Changing a minibinder against flagellar protein FlhE

The target was flagellar protein FlhE from Alcaligenaceae.

Target sequence: MAAHAGDTAWTQEKISAAINHAGRPVMVRYAPIASRPGGDPKPGTAITAVYATREFHGGVLVHSKLCWNGTQRCVPIVAAGVRSKDFNGLDPSRPFYLVHTVQGRGPLAQPLFIKGSVTVWYR

Starting binder: EKFLSKEIWEELEEFKERYRNGEDDDEDIEQIIRNFAALMEFLYRMGLISKELARELFREFLRALAQ

Here is the predicted structure of the unmutated complex.
């Protein structure tokens, strides 16, 4: 979604650690970086939208969720990404997490990597 | 593509840090090598590095492990 007048955003993109086991959650932290555009939200600002994506290759099914400031407040990512207003009003300076769990149990045949992107809009 | 983007360089450094800190699921050297090879394949399939660069990075990684 394009920026609205008065809104600012920060974005981070990261590749996960190697995922070698199904059924074991892997977490990736996304936080604003003060030296980057929108990376220093001022006190009193509030989230107005959050976008997240995940991308990987292979024939495995991955369950992902996008969480704010820990793992207690999350929304699921069903396909390639999510657009959410469920975090609106919350502090945009706090980290987000993508949490991935490969469906199944036991070791994977090959290590899996997941590229994620999180964009946080705020005003 | 001989020049790494800043984003790819940062991801490679983070992989090395995870190895040093033991944050990966597997801790033995053979699994770490398999992880790196899989990372190179992933970056190639994402279109972020060429096959030639992937091979060069893998050789450099193996050299660093041996010293």
């Amino acid at each position: 979604m394009a920026a609205h007048a008065g809104d600012t955003a920060w974005t981070q993109e990261k590749i996960s650690a190697a995922i070698n086991h199904a059924g074991r959650p892997v977490m990736v932290r996304y936080a604003p970086i003060a030296s980057r555009p929108g990376g220093d939200p001022k006190p009193g600002t509030a989230i107005t939208a959050v976008y997240a994506t995940r991308e990987f290759h292979g024939g495995v099914l991955v369950h992902s969720k996008l969480c704010w400031n820990g793992t207690q407040r999350c929304v699921p990512i069903v396909a390639a990404g999510v657009r959410s207003k469920d975090f609106n009003g919350l502090d945009p300076s706090r980290p987000f997490y993508l949490v991935h769990t490969v469906q199944g149990r036991g070791p994977l045949a090959q290590p899996l990597f997941i590229k994620g992107s999180v964009t946080v809009w705020y005003r | 593509e001989k020049f790494l983007s800043k984003e790819i360089w940062e991801e490679l450094e983070e992989f090395k840090e995870r190895y040093r800190n033991g944050e990966d699921d597997d801790e033995d050297i053979e699994q770490i090598i398999r992880n790196f090879a899989a990372l190179m394949e992933f970056l190639y399939r994402m279109g972020l590095i060429s096959k030639e660069l992937a091979r060069e990075l893998f050789r450099e990684f193996l050299r660093a492990l041996a010293q």

All structures and shifts in binding here were computed, and none was measured.

The first mutant was Asp26→Tyr, in a binder loop where the aspartate only grazed the target's Asn20. Its predicted effect on binding: probable wash. Tyr26 lay against the target's Ala18 and hydrogen-bonded to its backbone, and the binder's Asp25 picked up target Asn20. The added contacts brought no clear benefit, so the starting design remained the incumbent.

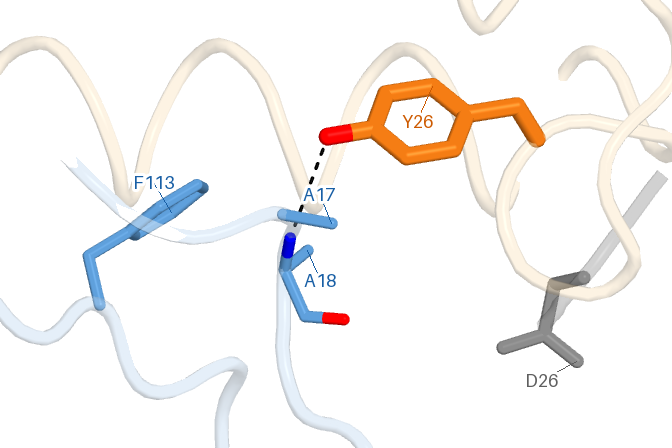
Asp26→Tyr near target Ala17, Ala18 and Phe113, with the old binder overlaid on the new pose (old side chain gray, new one orange, target residues blue). Dashes in these pictures mark polar contacts in a single prediction; the text follows the consensus of the predictions, so the two can differ.

Next came Asp25→Tyr + Ala38→Val. Asp25 had formed a salt bridge with the target's Arg24, while Ala38, in helix 2, sat against target Pro111 and Phe113. Honestly, this mutant looked like a big step backward in the prediction, and it was dropped. No reliable pose emerged. Losing the charge pair or crowding a snug spot with branched valine could each have been responsible.

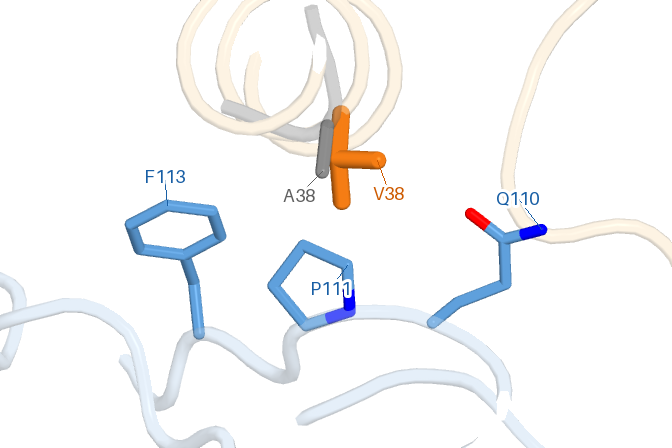
Ala38→Val beside target Gln110, Pro111 and Phe113.

In Arg45→Lys + Leu48→Met, the old arginine had rested on the target's His57 and the leucine had brushed target Lys115. According to the prediction, the pair made the binder better at holding the target, and it became the incumbent. Lys45 and Met48 touched the same partners as their predecessors, so the contacts did not explain the gain, and neither change could be credited alone.

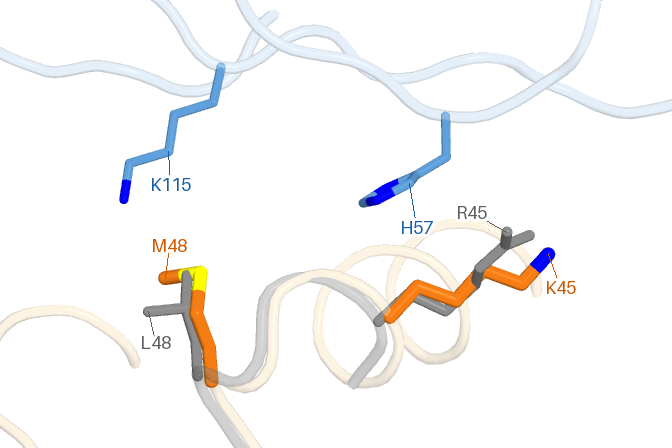
Arg45→Lys + Leu48→Met with target His57 and Lys115.

Phe42→Trp changed a helix 2 ring that nestled against the target's Ile15, Phe113 and Lys115. Predicted effect: probable severe impairment, so the incumbent stayed. The binder no longer had a dependable pose. Since this was a lone change, it suggested a site closely fitted to phenylalanine, with little room for a larger ring.

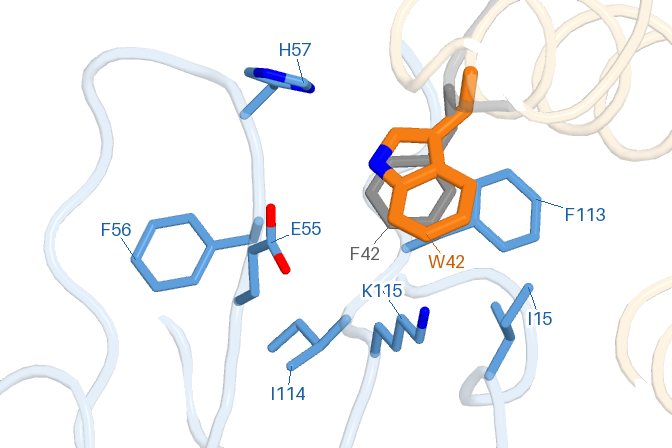
Phe42→Trp among target Ile15, His57, Phe113 and Lys115.

Glu11→Asp + Ala38→Gly shortened two side chains. Glu11, in helix 1, had lain against the target's Ile15 and hydrogen-bonded to its backbone, and Ala38 had met target Pro111 and Phe113. This one looked like a step backward in predicted binding and was set aside. Asp11 touched target Lys14 instead, and Gly38 hardly reached its partners. The binder's Arg18 also lost target Ala17. New contacts, from binder Glu7 to target Arg36 and binder Ile8 to target Ile15, apparently could not compensate.

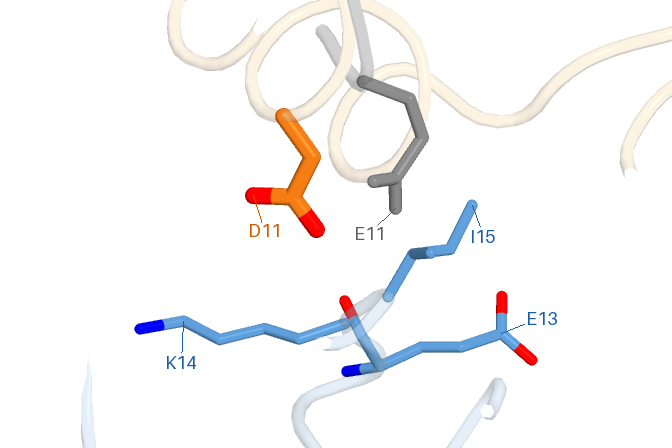
Glu11→Asp beside target Glu13, Lys14 and Ile15.

Arg18→Tyr + Phe42→Gln replaced an arginine that touched the target's Ala17 and hydrogen-bonded to the backbone of target Ile15, along with the ring lodged against target Ile15, Phe113 and Lys115. The prediction had the binder far worse at holding the target, with no trustworthy pose, and the incumbent stood. Polar glutamine was probably a poor substitute for a hydrophobic ring, though Tyr18 may have contributed.

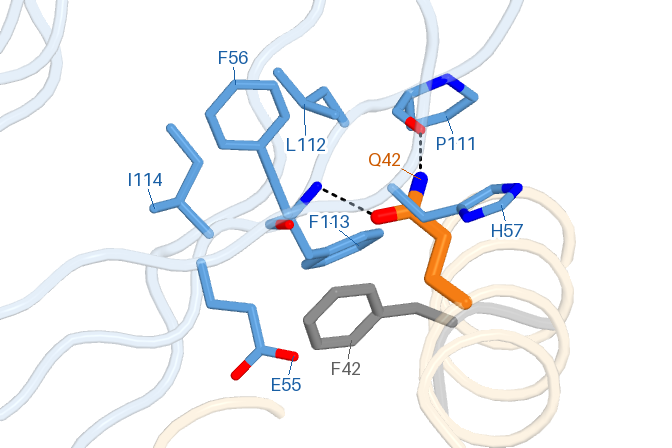
Phe42→Gln near target Glu55, His57, Phe113 and Ile114.

Asp26→Tyr was then tried on the incumbent carrying Lys45 and Met48, where Asp26 formed a salt bridge with the target's Arg24. The computed verdict: probable improvement, making this the new incumbent. Tyr26 again covered target Ala18 and hydrogen-bonded to its backbone, while the binder's Asp25 gained packing and a hydrogen bond with target Asn20. Tyrosine plausibly suited this exposed loop by offering both a flat ring and a hydroxyl. The same contacts had appeared in the earlier wash, however, so they did not explain why the background mattered.

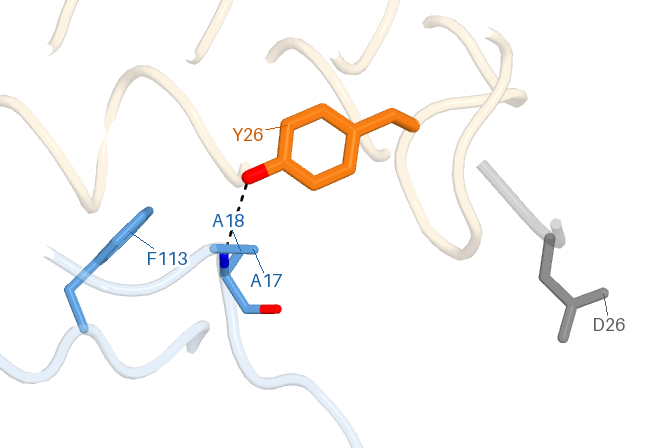
Asp26→Tyr by target Ala17, Ala18 and Phe113, with the old binder overlaid on the new pose.

Glu11→Asp + Phe61→Val altered the glutamate bonded to the target's Ile15 backbone and a helix 3 residue with no lasting target contact. Honestly, the modelled mutant looked like a large step backward, and it was discarded. Neither new residue held on to the target. The binder also lost its salt bridge from Glu7 to target Lys115 and its Arg18 contact with target Ala17. Helix 1 may have slipped, or valine may have unsettled the fold.

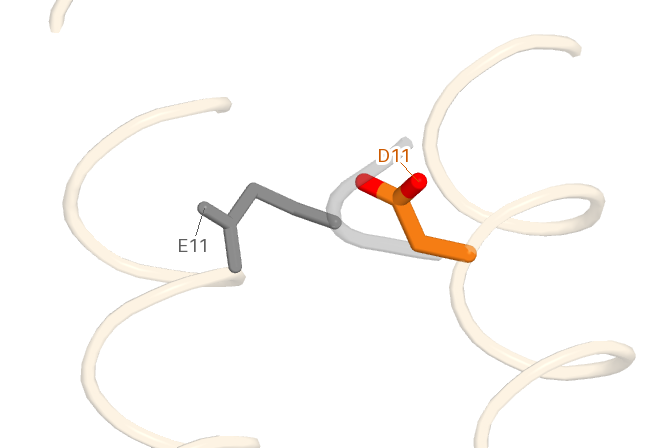
Glu11→Asp with the old binder overlaid on the new pose and no target residue near enough to draw.

With Glu11→Tyr + Met46→His, the residues replaced were the partner of target Ile15 and a methionine lying across the target's Glu55, His57 and Lys115. According to the prediction, the binder became much worse at holding the target, so neither was kept. Tyr11 touched target Ile15, Ser16 and Phe113 and hydrogen-bonded to the Ser16 backbone, while His46 hydrogen-bonded to target Glu55 and His57. But binder Glu7 and position 46 both lost target Lys115, and binder Asp25 lost target Asn20. The new bonds seemingly cost more than they returned.

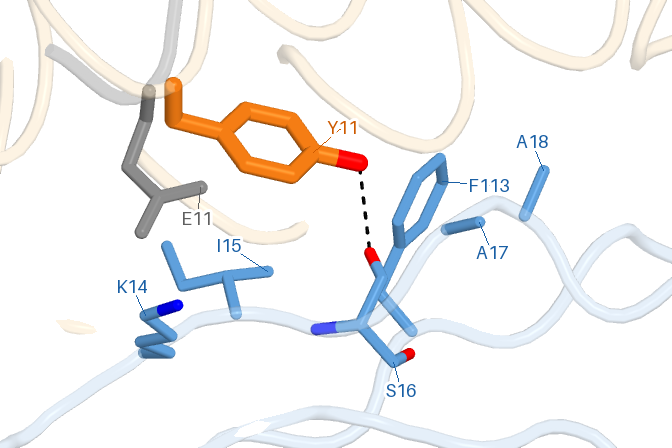
Glu11→Tyr alongside target Ile15, Ser16 and Phe113.

Lys2→Leu + Glu11→Asp combined a loop position that had no stable target contact with the glutamate on target Ile15. Expected effect on binding: probable major impairment, leaving the incumbent in place. Neither Leu2 nor Asp11 engaged the target, and the binder's Glu7 and Asp25 let go of target Lys115 and Asn20, respectively. Position 11 was the likelier cause, though it was not isolated.

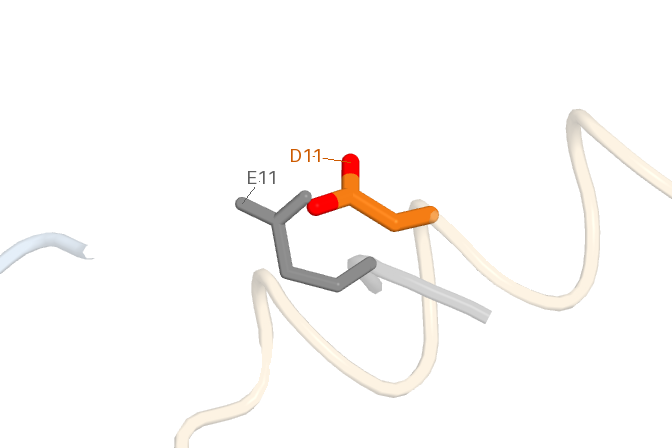
Glu11→Asp with the old binder superimposed on the new pose and no target residue within drawing range.

Glu11→Asp + Asp24→Glu paired that same glutamate with a binder loop aspartate that had no consistent hold on the target. This mutant looked like a long step backward in the prediction and was not kept. Neither replacement made a lasting contact, and the binder's Glu7 and Arg18 lost target Lys115 and Ala17, respectively. Aspartate kept the charge at position 11, so its shorter reach or weaker taste for helices may have mattered.

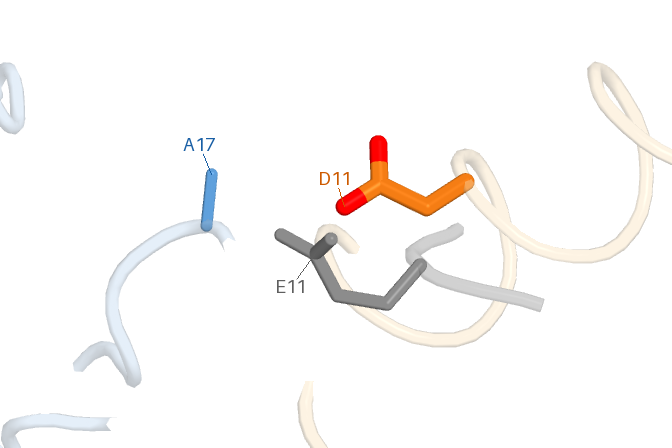
Glu11→Asp near target Ala17, with the old binder overlaid on the new pose.

In Gln31→Arg + Phe42→Tyr, the glutamine had hydrogen-bonded to the target's Asn20, and the phenylalanine had been surrounded by target Ile15, His57, Phe113, Ile114 and Lys115. The prediction made the binder far worse at holding the target, and the incumbent stayed. No convincing pose was found. A hydroxyl may not have fitted the ring's site, consistent with the tryptophan and glutamine results, but Arg31 could also have disrupted the bond to Asn20.

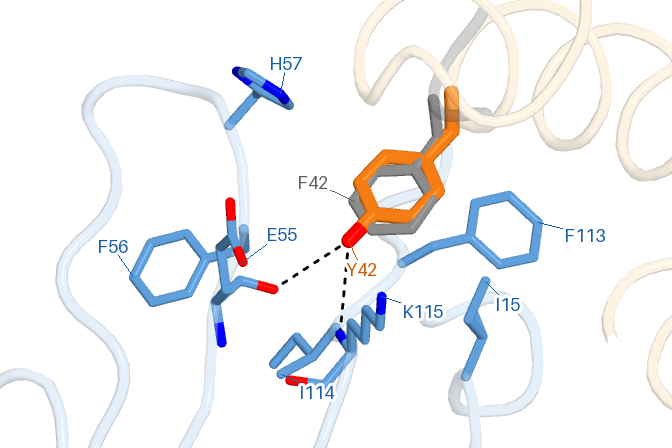
Phe42→Tyr among target Ile15, His57, Phe113, Ile114 and Lys115.

Met46→His + Met48→Pro removed one methionine from the target's Glu55, His57 and Lys115 and another that now rested on target Ile15. Predicted effect: probable heavy impairment, so both methionines stayed. The pose became uncertain. Histidine may have fitted less well than a flexible nonpolar chain, and proline may have distorted the binder's loop.

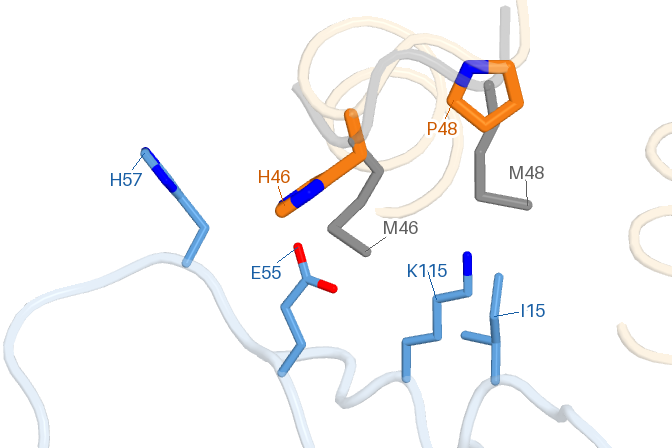
Met46→His + Met48→Pro with target Ile15, Glu55, His57 and Lys115.

Ile8→Val + Arg55→Lys changed residues in helices 1 and 3, neither in regular contact with the target. Honestly, the mutant looked like a wash in the prediction, and the incumbent was retained. The replacements also stayed clear of the target, as might be expected of conservative swaps outside the interface.

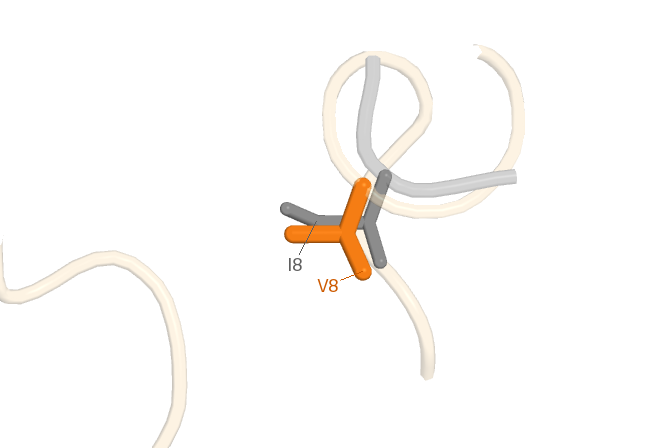
Ile8→Val, with no target residue close enough to show.

Asn35→Phe + Ala38→Gln involved an asparagine that touched the target's Ala18 and hydrogen-bonded to target Asn20, plus the alanine against target Pro111 and Phe113. According to the prediction, the pair left the binder much worse at holding the target, and it was dropped. There was no credible pose. Phenylalanine could not supply the side-chain hydrogen bond, and glutamine may have overfilled the alanine's spot.

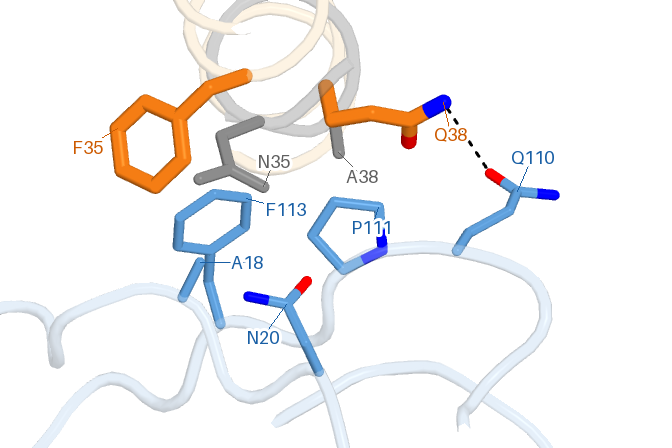
Asn35→Phe + Ala38→Gln near target Ala18, Asn20, Pro111 and Phe113.

Glu11→Asp + Leu43→Met changed two neighbors of the target's Ile15, the glutamate bonded to its backbone and a leucine that just skimmed it. Computed effect: probable steep impairment, so the incumbent held. Asp11 kept the hydrogen bond and packing this time, and Met43 settled against Ile15 too. Losing that bond therefore could not explain every Asp11 result. The salt bridge from binder Glu7 to target Lys115 vanished again, perhaps signalling a shifted helix 1.

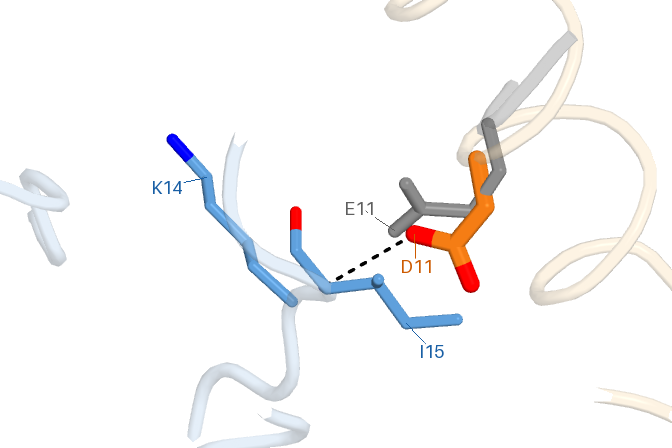
Glu11→Asp beside target Lys14 and Ile15.

The best design overall carried Asp26→Tyr + Arg45→Lys + Leu48→Met. It was predicted to bind far better than the start, with a confidently modelled interface.

Final binder: EKFLSKEIWEELEEFKERYRNGEDDYEDIEQIIRNFAALMEFLYKMGMISKELARELFREFLRALAQ

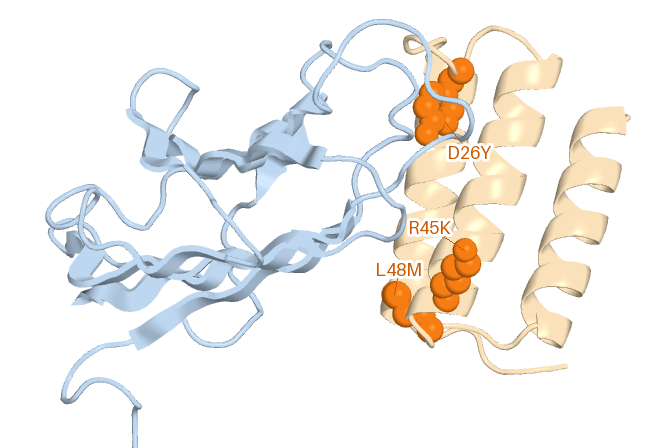
The final complex, with the target pale blue, the binder pale orange and side chains differing from the start as orange spheres.

The predictions favored a binder with Phe42 against the target's Ile15, His57 and Phe113 to Lys115, a small Ala38 by target Pro111 and Phe113, and Leu39 also on Phe113. Nearby they favored flexible chains, with Lys45 and Met46 at target His57 and Met48 at target Ile15. Helix 1 did best with Glu11 on the target's Ile15 backbone and Glu7 paired with target Lys115. The target's Asn20 was met by the binder's polar Asp25, Gln31 and Asn35, and target Ala18 by Tyr26, which helped only once Lys45 and Met48 were present.

The clearest thing to avoid was tryptophan at binder position 42. The predictions also went against every mutant that otherwise replaced Phe42, resized Glu11 or Ala38, or put histidine at 46, although those changes always came in pairs.